# Reading a nanobody interface, one mutant at a time

Our target is a DUF551 domain-containing protein from Alphaproteobacteria: MDRYPIATAPKDGLAIIVSHPDVGAFVMCWNPTATNHLFAPGQTGMWEAPDRSMTWKEGEDGPTEWSHLPA

Our starting binder is a nanobody (VHH): EVQLVESGGGLVQPGGSLTLSCAASGSNFAGFDFAWYRQAPGKKRELVAEIMSSHNTFYMDSVKGRFTISRDNAKNSVYLQMNSLRAEDTAVYYCAAIVGHPYPPREYHWGQGTLVTVSS

Here is the predicted structure of the unmutated complex.
Amino acid sequence: MDRYPIATAPKDGLAIIVSHPDVGAFVMCWNPTATNHLFAPGQTGMWEAPDRSMTWKEGEDGPTEWSHLPA
Amino acid sequence: EVQLVESGGGLVQPGGSLTLSCAASGSNFAGFDFAWYRQAPGKKRELVAEIMSSHNTFYMDSVKGRFTISRDNAKNSVYLQMNSLRAEDTAVYYCAAIVGHPYPPREYHWGQGTLVTVSS
């Protein structure tokens, strides 16, 4: 499965797989209005699971790669 | 594992008050952070207030001074005191338990919601 740098990930709401080698991989989409006042105060926009069960900020502890969902 | 049940919603006139409650079941209540979110029809769910396991709190600007979040670890409950209610506060209010602090990704466990309607 092809993996791409997270900087190239679509931020249009498309569900993709985002990953970090030390954390794991999760299906998420970009939510441009999501906030995390505990981990990322002042940051707007982050990765969010489609069922809203999980968020993942950008930056040092954020995902590093992405891939397409399998068809 | 964590289950959340909200209560206390209802119909109230502008300027009125309500207290929402969120009863949590399961272990580790004291270690979780909690939040109230709300969702008006046709709008995205938005954060209203947070209370950390340290008891530090955060409020969205539009509710500061009107709403107070609190927790009672002995009763495994979280509360939202809502005063000076306005029509724009009309929404379904959701309690969330939040796991994974301080490390991302953060996991959210949601209640089913309680409806608050502010209407004359």
């Amino acid at each position: 499965m092809d993996r791409y740098p997270i900087a190239t990930a679509p931020k249009d709401g498309l569900a993709i797989i985002v990953s970090h080698p030390d954390v794991g991989a999760f299906v998420m989409c970009w939510n441009p209005t999501a906030t995390n006042h505990l981990f990322a105060p002042g940051q707007t926009g982050m990765w969010e699971a489609p069922d809203r069960s999980m968020t993942w900020k950008e930056g040092e502890d954020g995902p590093t790669e992405w891939s397409h969902l399998p068809a | 594992e964590v289950q959340l049940v909200e209560s206390g919603g209802g119909l109230v006139q502008p300027g009125g008050s309500l207290t929402l409650s969120c009863a949590a079941s399961g272990s580790n209540f004291a270690g979780f952070d909690f939040a109230w979110y709300r969702q008006a029809p046709g709008k995205k769910r938005e954060l209203v207030a947070e209370i950390m396991s340290s008891h530090n709190t955060f409020y969205m600007d539009s509710v500061k001074g009107r709403f107070t979040i609190s927790r009672d670890n002995a009763k495994n409950s979280v509360y939202l005191q809502m005063n000076s209610l306005r029509a724009e506060d009309t929404a379904v209010y959701y309690c969330a338990a939040i796991v994974g602090h301080p490390y991302p990704p953060r996991e959210y466990h949601w209640g089913q919601g309680t409806l608050v309607t502010v209407s004359s």

The target site combines strand residues (Val23, Phe26, Met28, Met54, Thr55, Trp56), most of them hydrophobic, with a more polar set of loop residues (Thr35, Asn36, His37, Leu38, Phe39, Arg52, Ser53, Lys57, Asp61). Numbering runs sequentially along each chain, without an antibody scheme.

All structures and outcomes here are computed, and none is measured. Each mutant is built on and compared with the working design, the best so far. Initially that is the starting nanobody, which cannot be placed reliably on the target.

## 1. Arg106→Ser

What happens if a long, charged side chain in the binder's CDR3 loop becomes small and polar? Arg106→Ser underperforms in silico. Neither version has a dependable binding geometry, so contacts cannot tell us why.

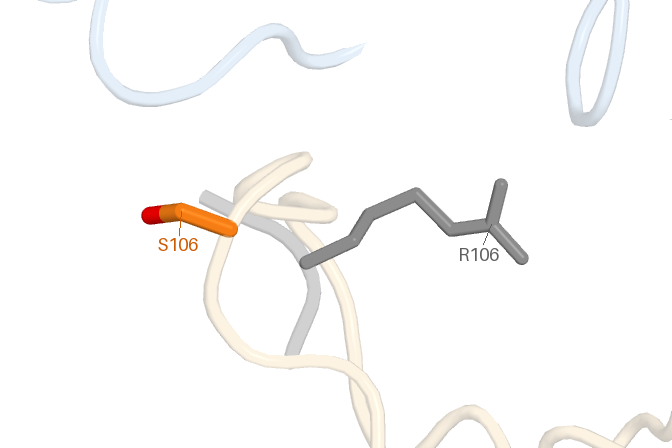
Arg106→Ser, with the old binder overlaid on the new pose: old side chains are gray, new ones orange and target residues blue, though none is near enough to draw here. In every panel, a dashed line is a polar contact in that particular model; the text counts only contacts that most of the models share.

## 2. Tyr108→Trp

How does a larger aromatic ring fare farther along CDR3? Tyr108→Trp is inferior by the score. The binder's placement remains uncertain, leaving no contacts to interpret.

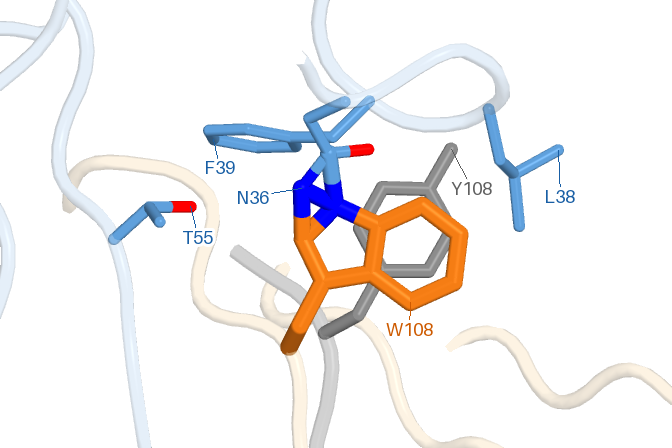
Tyr108→Trp, with the old binder overlaid on the new pose, near target Asn36, Leu38, Phe39 and Thr55.

## 3. Arg106→Leu

What if binder position 106 becomes hydrophobic? Arg106→Leu is expected to hurt. Like serine, leucine removes the charge without producing a trustworthy model of the complex.

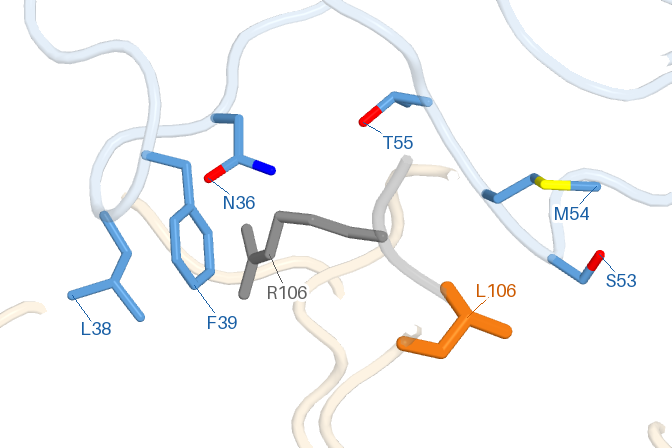
Arg106→Leu near target Asn36, Phe39 and Thr55.

## 4. Pro104→Gly

Does it matter if a rigid CDR3 proline becomes flexible? Pro104→Gly is predicted to be tolerated, with no clear gain. The binder can now be placed, but Gly104 only grazes target Val23, Trp56 and Asp61. The starting sequence remains the working design.

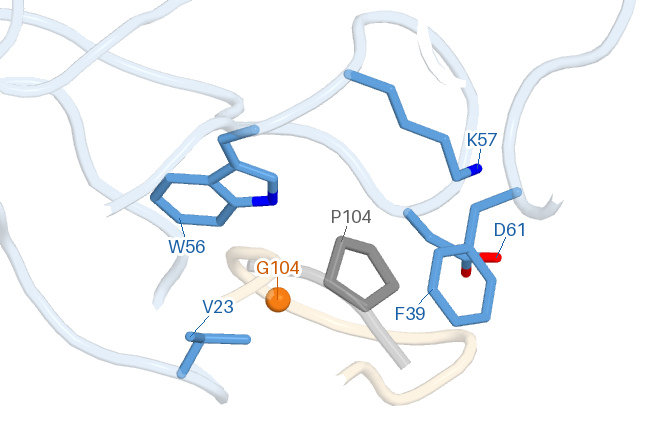
Pro104→Gly near target Val23, Trp56 and Asp61.

## 5. Pro105→Phe

And if the neighboring proline becomes aromatic? Pro105→Phe underperforms in silico and is dropped. With no reliable placement before or after, the cause stays open.

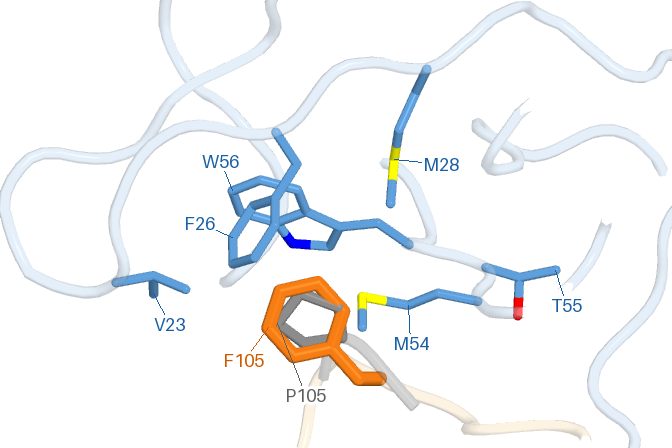
Pro105→Phe near target Phe26, Met28, Met54 and Trp56.

## 6. Gly100→Asn, Pro104→Gly and Arg106→Ser

What do three CDR3 substitutions do together? The mutant carrying Gly100→Asn, Pro104→Gly and Arg106→Ser is far superior by the score and becomes the working design.

An uncertain complex gives way to a defined interface. Binder Asn100 hydrogen-bonds to target Asn36 and rests against Phe39. Binder Ser106 forms a backbone-to-backbone hydrogen bond with target Thr55, the kind that pairs strands, while Gly104 makes only glancing contact.

We cannot credit any single substitution. Alone, Arg106→Ser was unfavorable and Pro104→Gly neutral, and Gly100→Asn has no separate test. The asparagine may drive the gain, or the three may reshape the loop together.

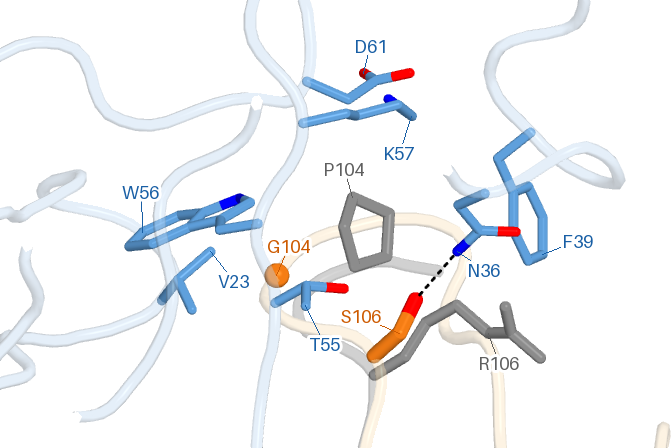
Arg106→Ser and Pro104→Gly near target Val23, Asn36, Phe39, Thr55 and Trp56.

## 7. Ser106→Thr

What is an extra methyl group worth at binder position 106? Ser106→Thr is about level by the score, so serine stays. Threonine keeps the backbone bond to target Thr55 and adds a hydrogen bond to Asn36. A new bond need not pay, perhaps because polar groups give up water to form it.

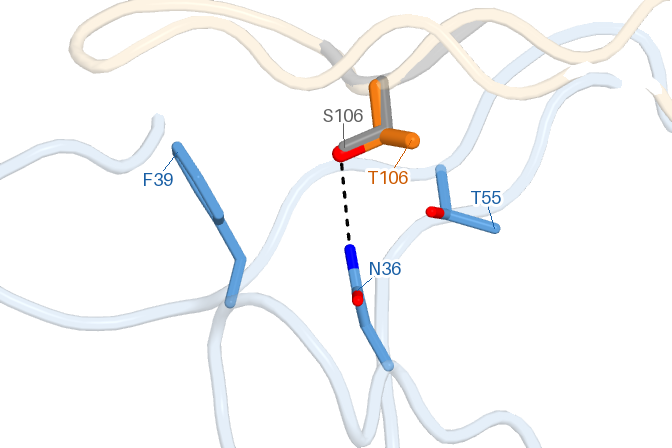
Ser106→Thr beside target Asn36, Phe39 and Thr55.

## 8. Phe58→Asn

How does a small amide compare with a ring in CDR2? Phe58→Asn is predicted to be damaging and is not kept. Both residues lie against target His37, but the broad ring probably covers the histidine better.

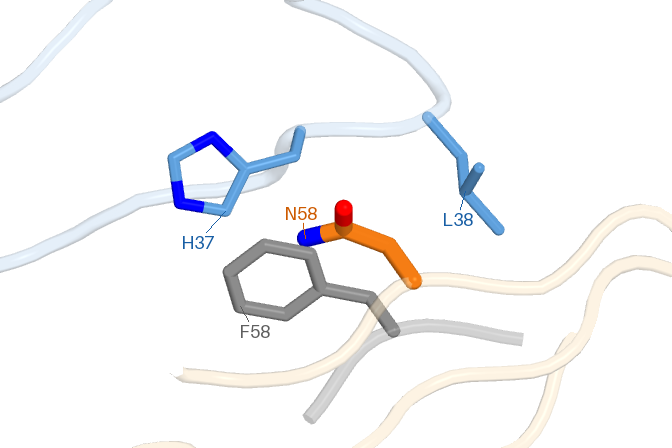
Phe58→Asn beside target His37 and Leu38.

## 9. Tyr103→Met, Pro105→Val and Ser106→Leu

What follows when CDR3 takes three nonaromatic, hydrophobic replacements? Together, Tyr103→Met, Pro105→Val and Ser106→Leu underperform in silico, and none is carried forward.

Several contacts are gained. Binder Met103 keeps tyrosine's contact with target Asp61, reaches His20 and Val23, and hydrogen-bonds through its backbone to Trp56. Binder Leu106 retains the bond to target Thr55 and leans on Asn36 and Phe39. New hydrogen bonds also join binder Glu50 to target Asn36, and the backbones of binder Gly104 and target Lys57.

However, binder Pro105 touched target Phe26, Met28, Met54 and Trp56, and valine reaches only the latter pair. Binder Asn100 also loses its bond to target Asn36. These losses may outweigh the gains, though we cannot separate the substitutions' effects.

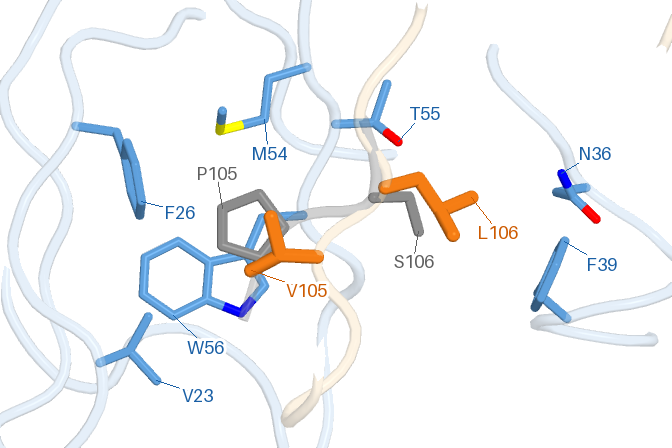
Pro105→Val and Ser106→Leu near target Phe26, Asn36, Phe39, Met54, Thr55 and Trp56.

## 10. Tyr108→Arg

What if binder position 108 carries a positive charge? Tyr108→Arg is inferior by the score, so tyrosine stays. Tyrosine lies along target Ser53, Met54 and Thr55. Arginine keeps the backbone bond to Ser53 but trades that packing for a salt bridge with target Glu48 and contact with Arg52, including a hydrogen bond to its backbone. The new interactions apparently fail to repay the lost ring.

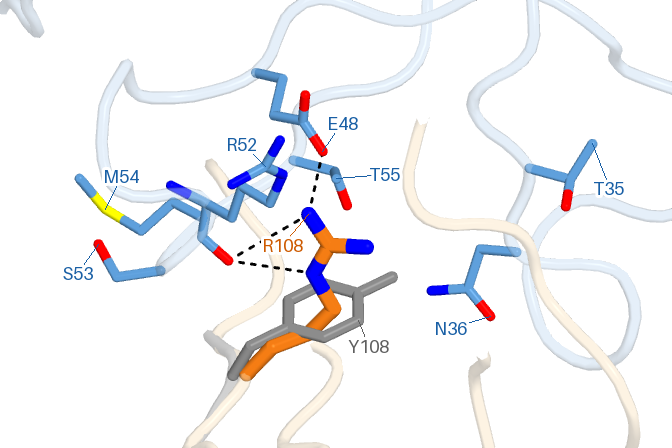
Tyr108→Arg near target Glu48, Arg52, Ser53, Met54 and Thr55.

## 11. Phe58→Tyr

Does a hydroxyl on the CDR2 ring change anything? Phe58→Tyr is predicted to be tolerated, with no advantage, and phenylalanine stays. Tyrosine still covers target His37, now hydrogen-bonds to it, and also touches Leu38. Set beside the asparagine result, this suggests that the ring is what matters.

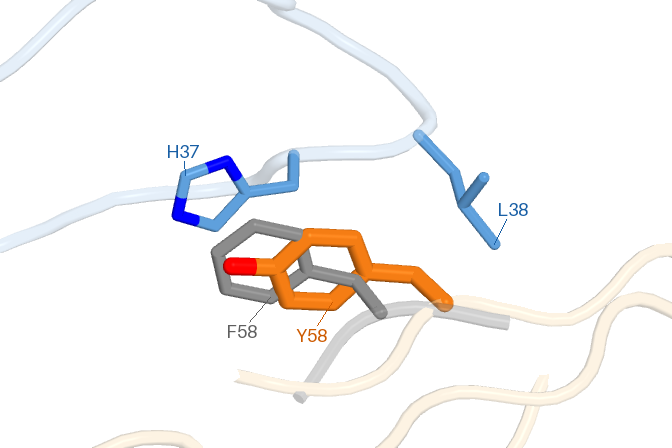
Phe58→Tyr beside target His37 and Leu38.

## 12. Pro105→Leu

How does leucine compare with proline at binder position 105? Pro105→Leu performs about equally in silico and is not adopted. Leucine loses target Met28 but holds Phe26, Met54 and Trp56, while binder Tyr103 gains contact with target His20, Asp22 and Val23. The changes may roughly cancel.

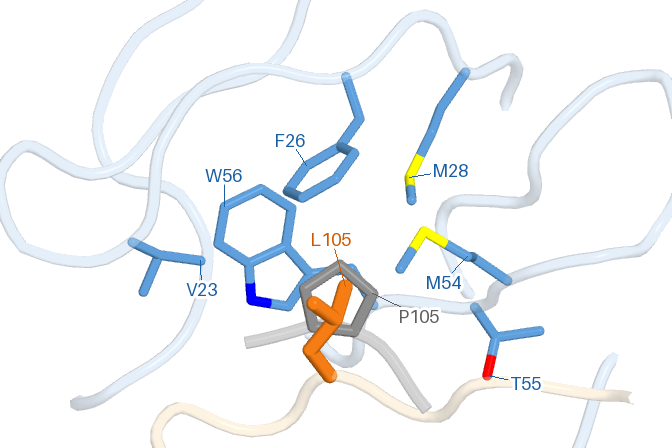
Pro105→Leu near target Val23, Phe26, Met28, Met54 and Trp56.

## 13. Tyr108→Trp

What does tryptophan at position 108 do in the present CDR3? Tyr108→Trp outperforms the working design in silico and is carried forward. It preserves the backbone bond to target Ser53 and the packing along Ser53, Met54 and Thr55, and adds a hydrogen bond to Thr55.

The same substitution was unfavorable in mutant 2. Plausibly, the large indole ring helps only once the rest of the loop holds it against the target.

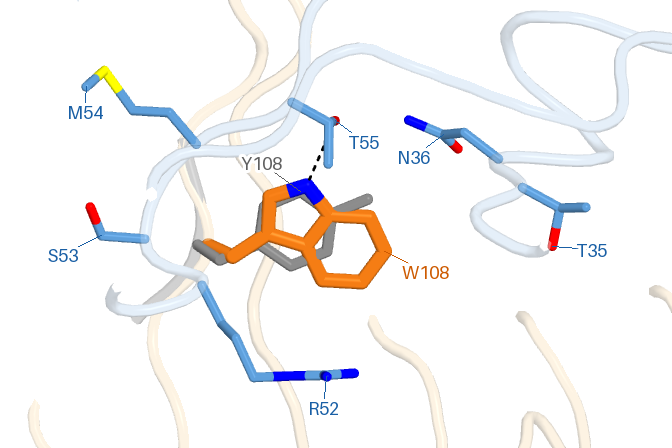
Tyr108→Trp near target Asn36, Ser53, Met54 and Thr55.

## 14. Asn56→Ser

What about shortening a polar residue in CDR2? Asn56→Ser is expected neither to help nor to hurt, so asparagine remains. Either residue merely brushes target Leu38, which probably leaves little to gain or lose.

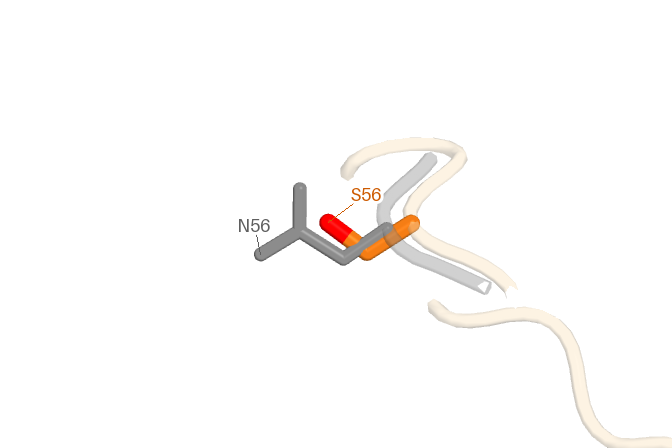
Asn56→Ser, with no target residue near enough to draw.

## 15. Trp108→Lys

How does a flexible, charged chain compare with the binder's indole? Trp108→Lys is predicted to be severely damaging and is discarded. The backbone bond to target Ser53 survives, but the packing along Ser53, Met54 and Thr55 disappears, as does the hydrogen bond to Thr55. Much of this position's value seems to lie in its side chain.

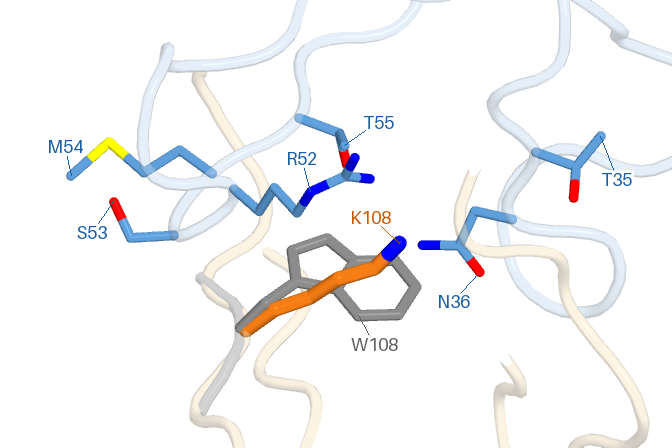
Trp108→Lys near target Ser53, Met54 and Thr55.

## 16. Trp108→Asn

And a small, neutral amide in the same place? Trp108→Asn is far inferior by the score, so tryptophan stays. Asparagine keeps the backbone bond and packing with target Ser53 but loses Met54 and Thr55, and binder Glu50 no longer rests against target His37. Since a neutral residue also fares badly, lost aromatic coverage is a likelier common cause than charge.

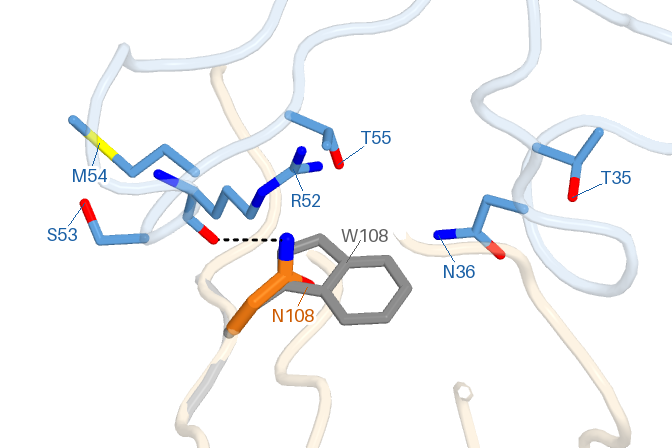
Trp108→Asn near target Ser53, Met54 and Thr55.

## 17. Met52→Ser

What happens when a long CDR2 side chain becomes short and polar? Met52→Ser is predicted to be advantageous and joins the working design. Both residues touch target Leu38, and binder Tyr103 picks up a contact with target Asp61 that it also made earlier. Serine may fit more easily beside the target loop, but the contacts do not clearly explain the gain.

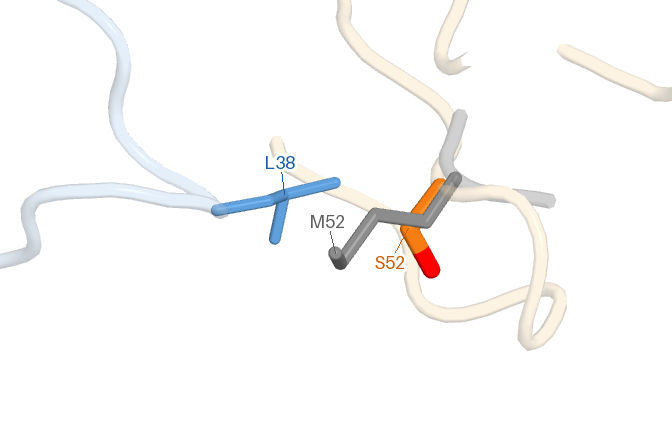
Met52→Ser beside target Leu38.

## What does this target want from a binder?

The best design carries Met52→Ser, Gly100→Asn, Pro104→Gly, Arg106→Ser and Tyr108→Trp. It far outperforms the start in silico, and its interface is predicted with confidence.

Its sequence is: EVQLVESGGGLVQPGGSLTLSCAASGSNFAGFDFAWYRQAPGKKRELVAEISSSHNTFYMDSVKGRFTISRDNAKNSVYLQMNSLRAEDTAVYYCAAIVNHPYGPSEWHWGQGTLVTVSS

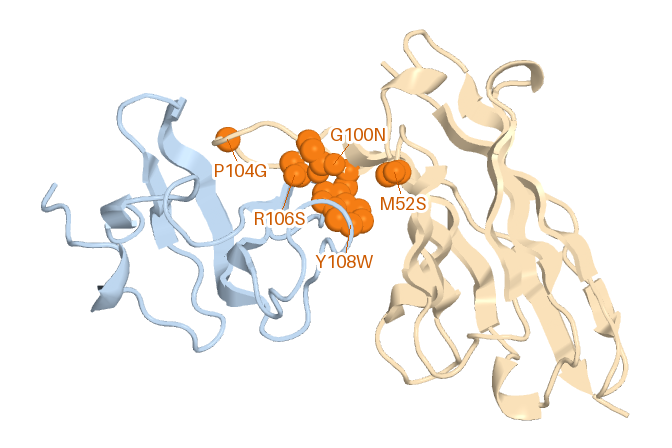
The final complex, with the target pale blue, the binder pale orange and the side chains that differ from the start as orange spheres.

The predictions favor a CDR3 that pairs backbones with the target, binder position 106 with target Thr55 and 108 with target Ser53. In that arrangement, serine or threonine suits 106, and tryptophan is the best residue tried at 108. Proline or leucine at 105 covers the target's hydrophobic patch around Phe26, Met54 and Trp56. Binder Asn100, which meets target Asn36 and Phe39, is favored as a set with Gly104 and Ser106.

In CDR2, the predictions favor an aromatic ring at 58 and a small serine at 52, facing target His37 and Leu38. Binder Glu50 hydrogen-bonds to the backbone of that loop, and framework Trp110 to the backbone of target Arg52. Binder Arg45 touches that arginine despite their like charges. These last three binder positions were never varied, so their preferences are unknown.

The predictions argue against replacing the rings at 58 and 108 with small amides, putting a flexible positive residue at 108, or giving up central packing for extra contacts elsewhere.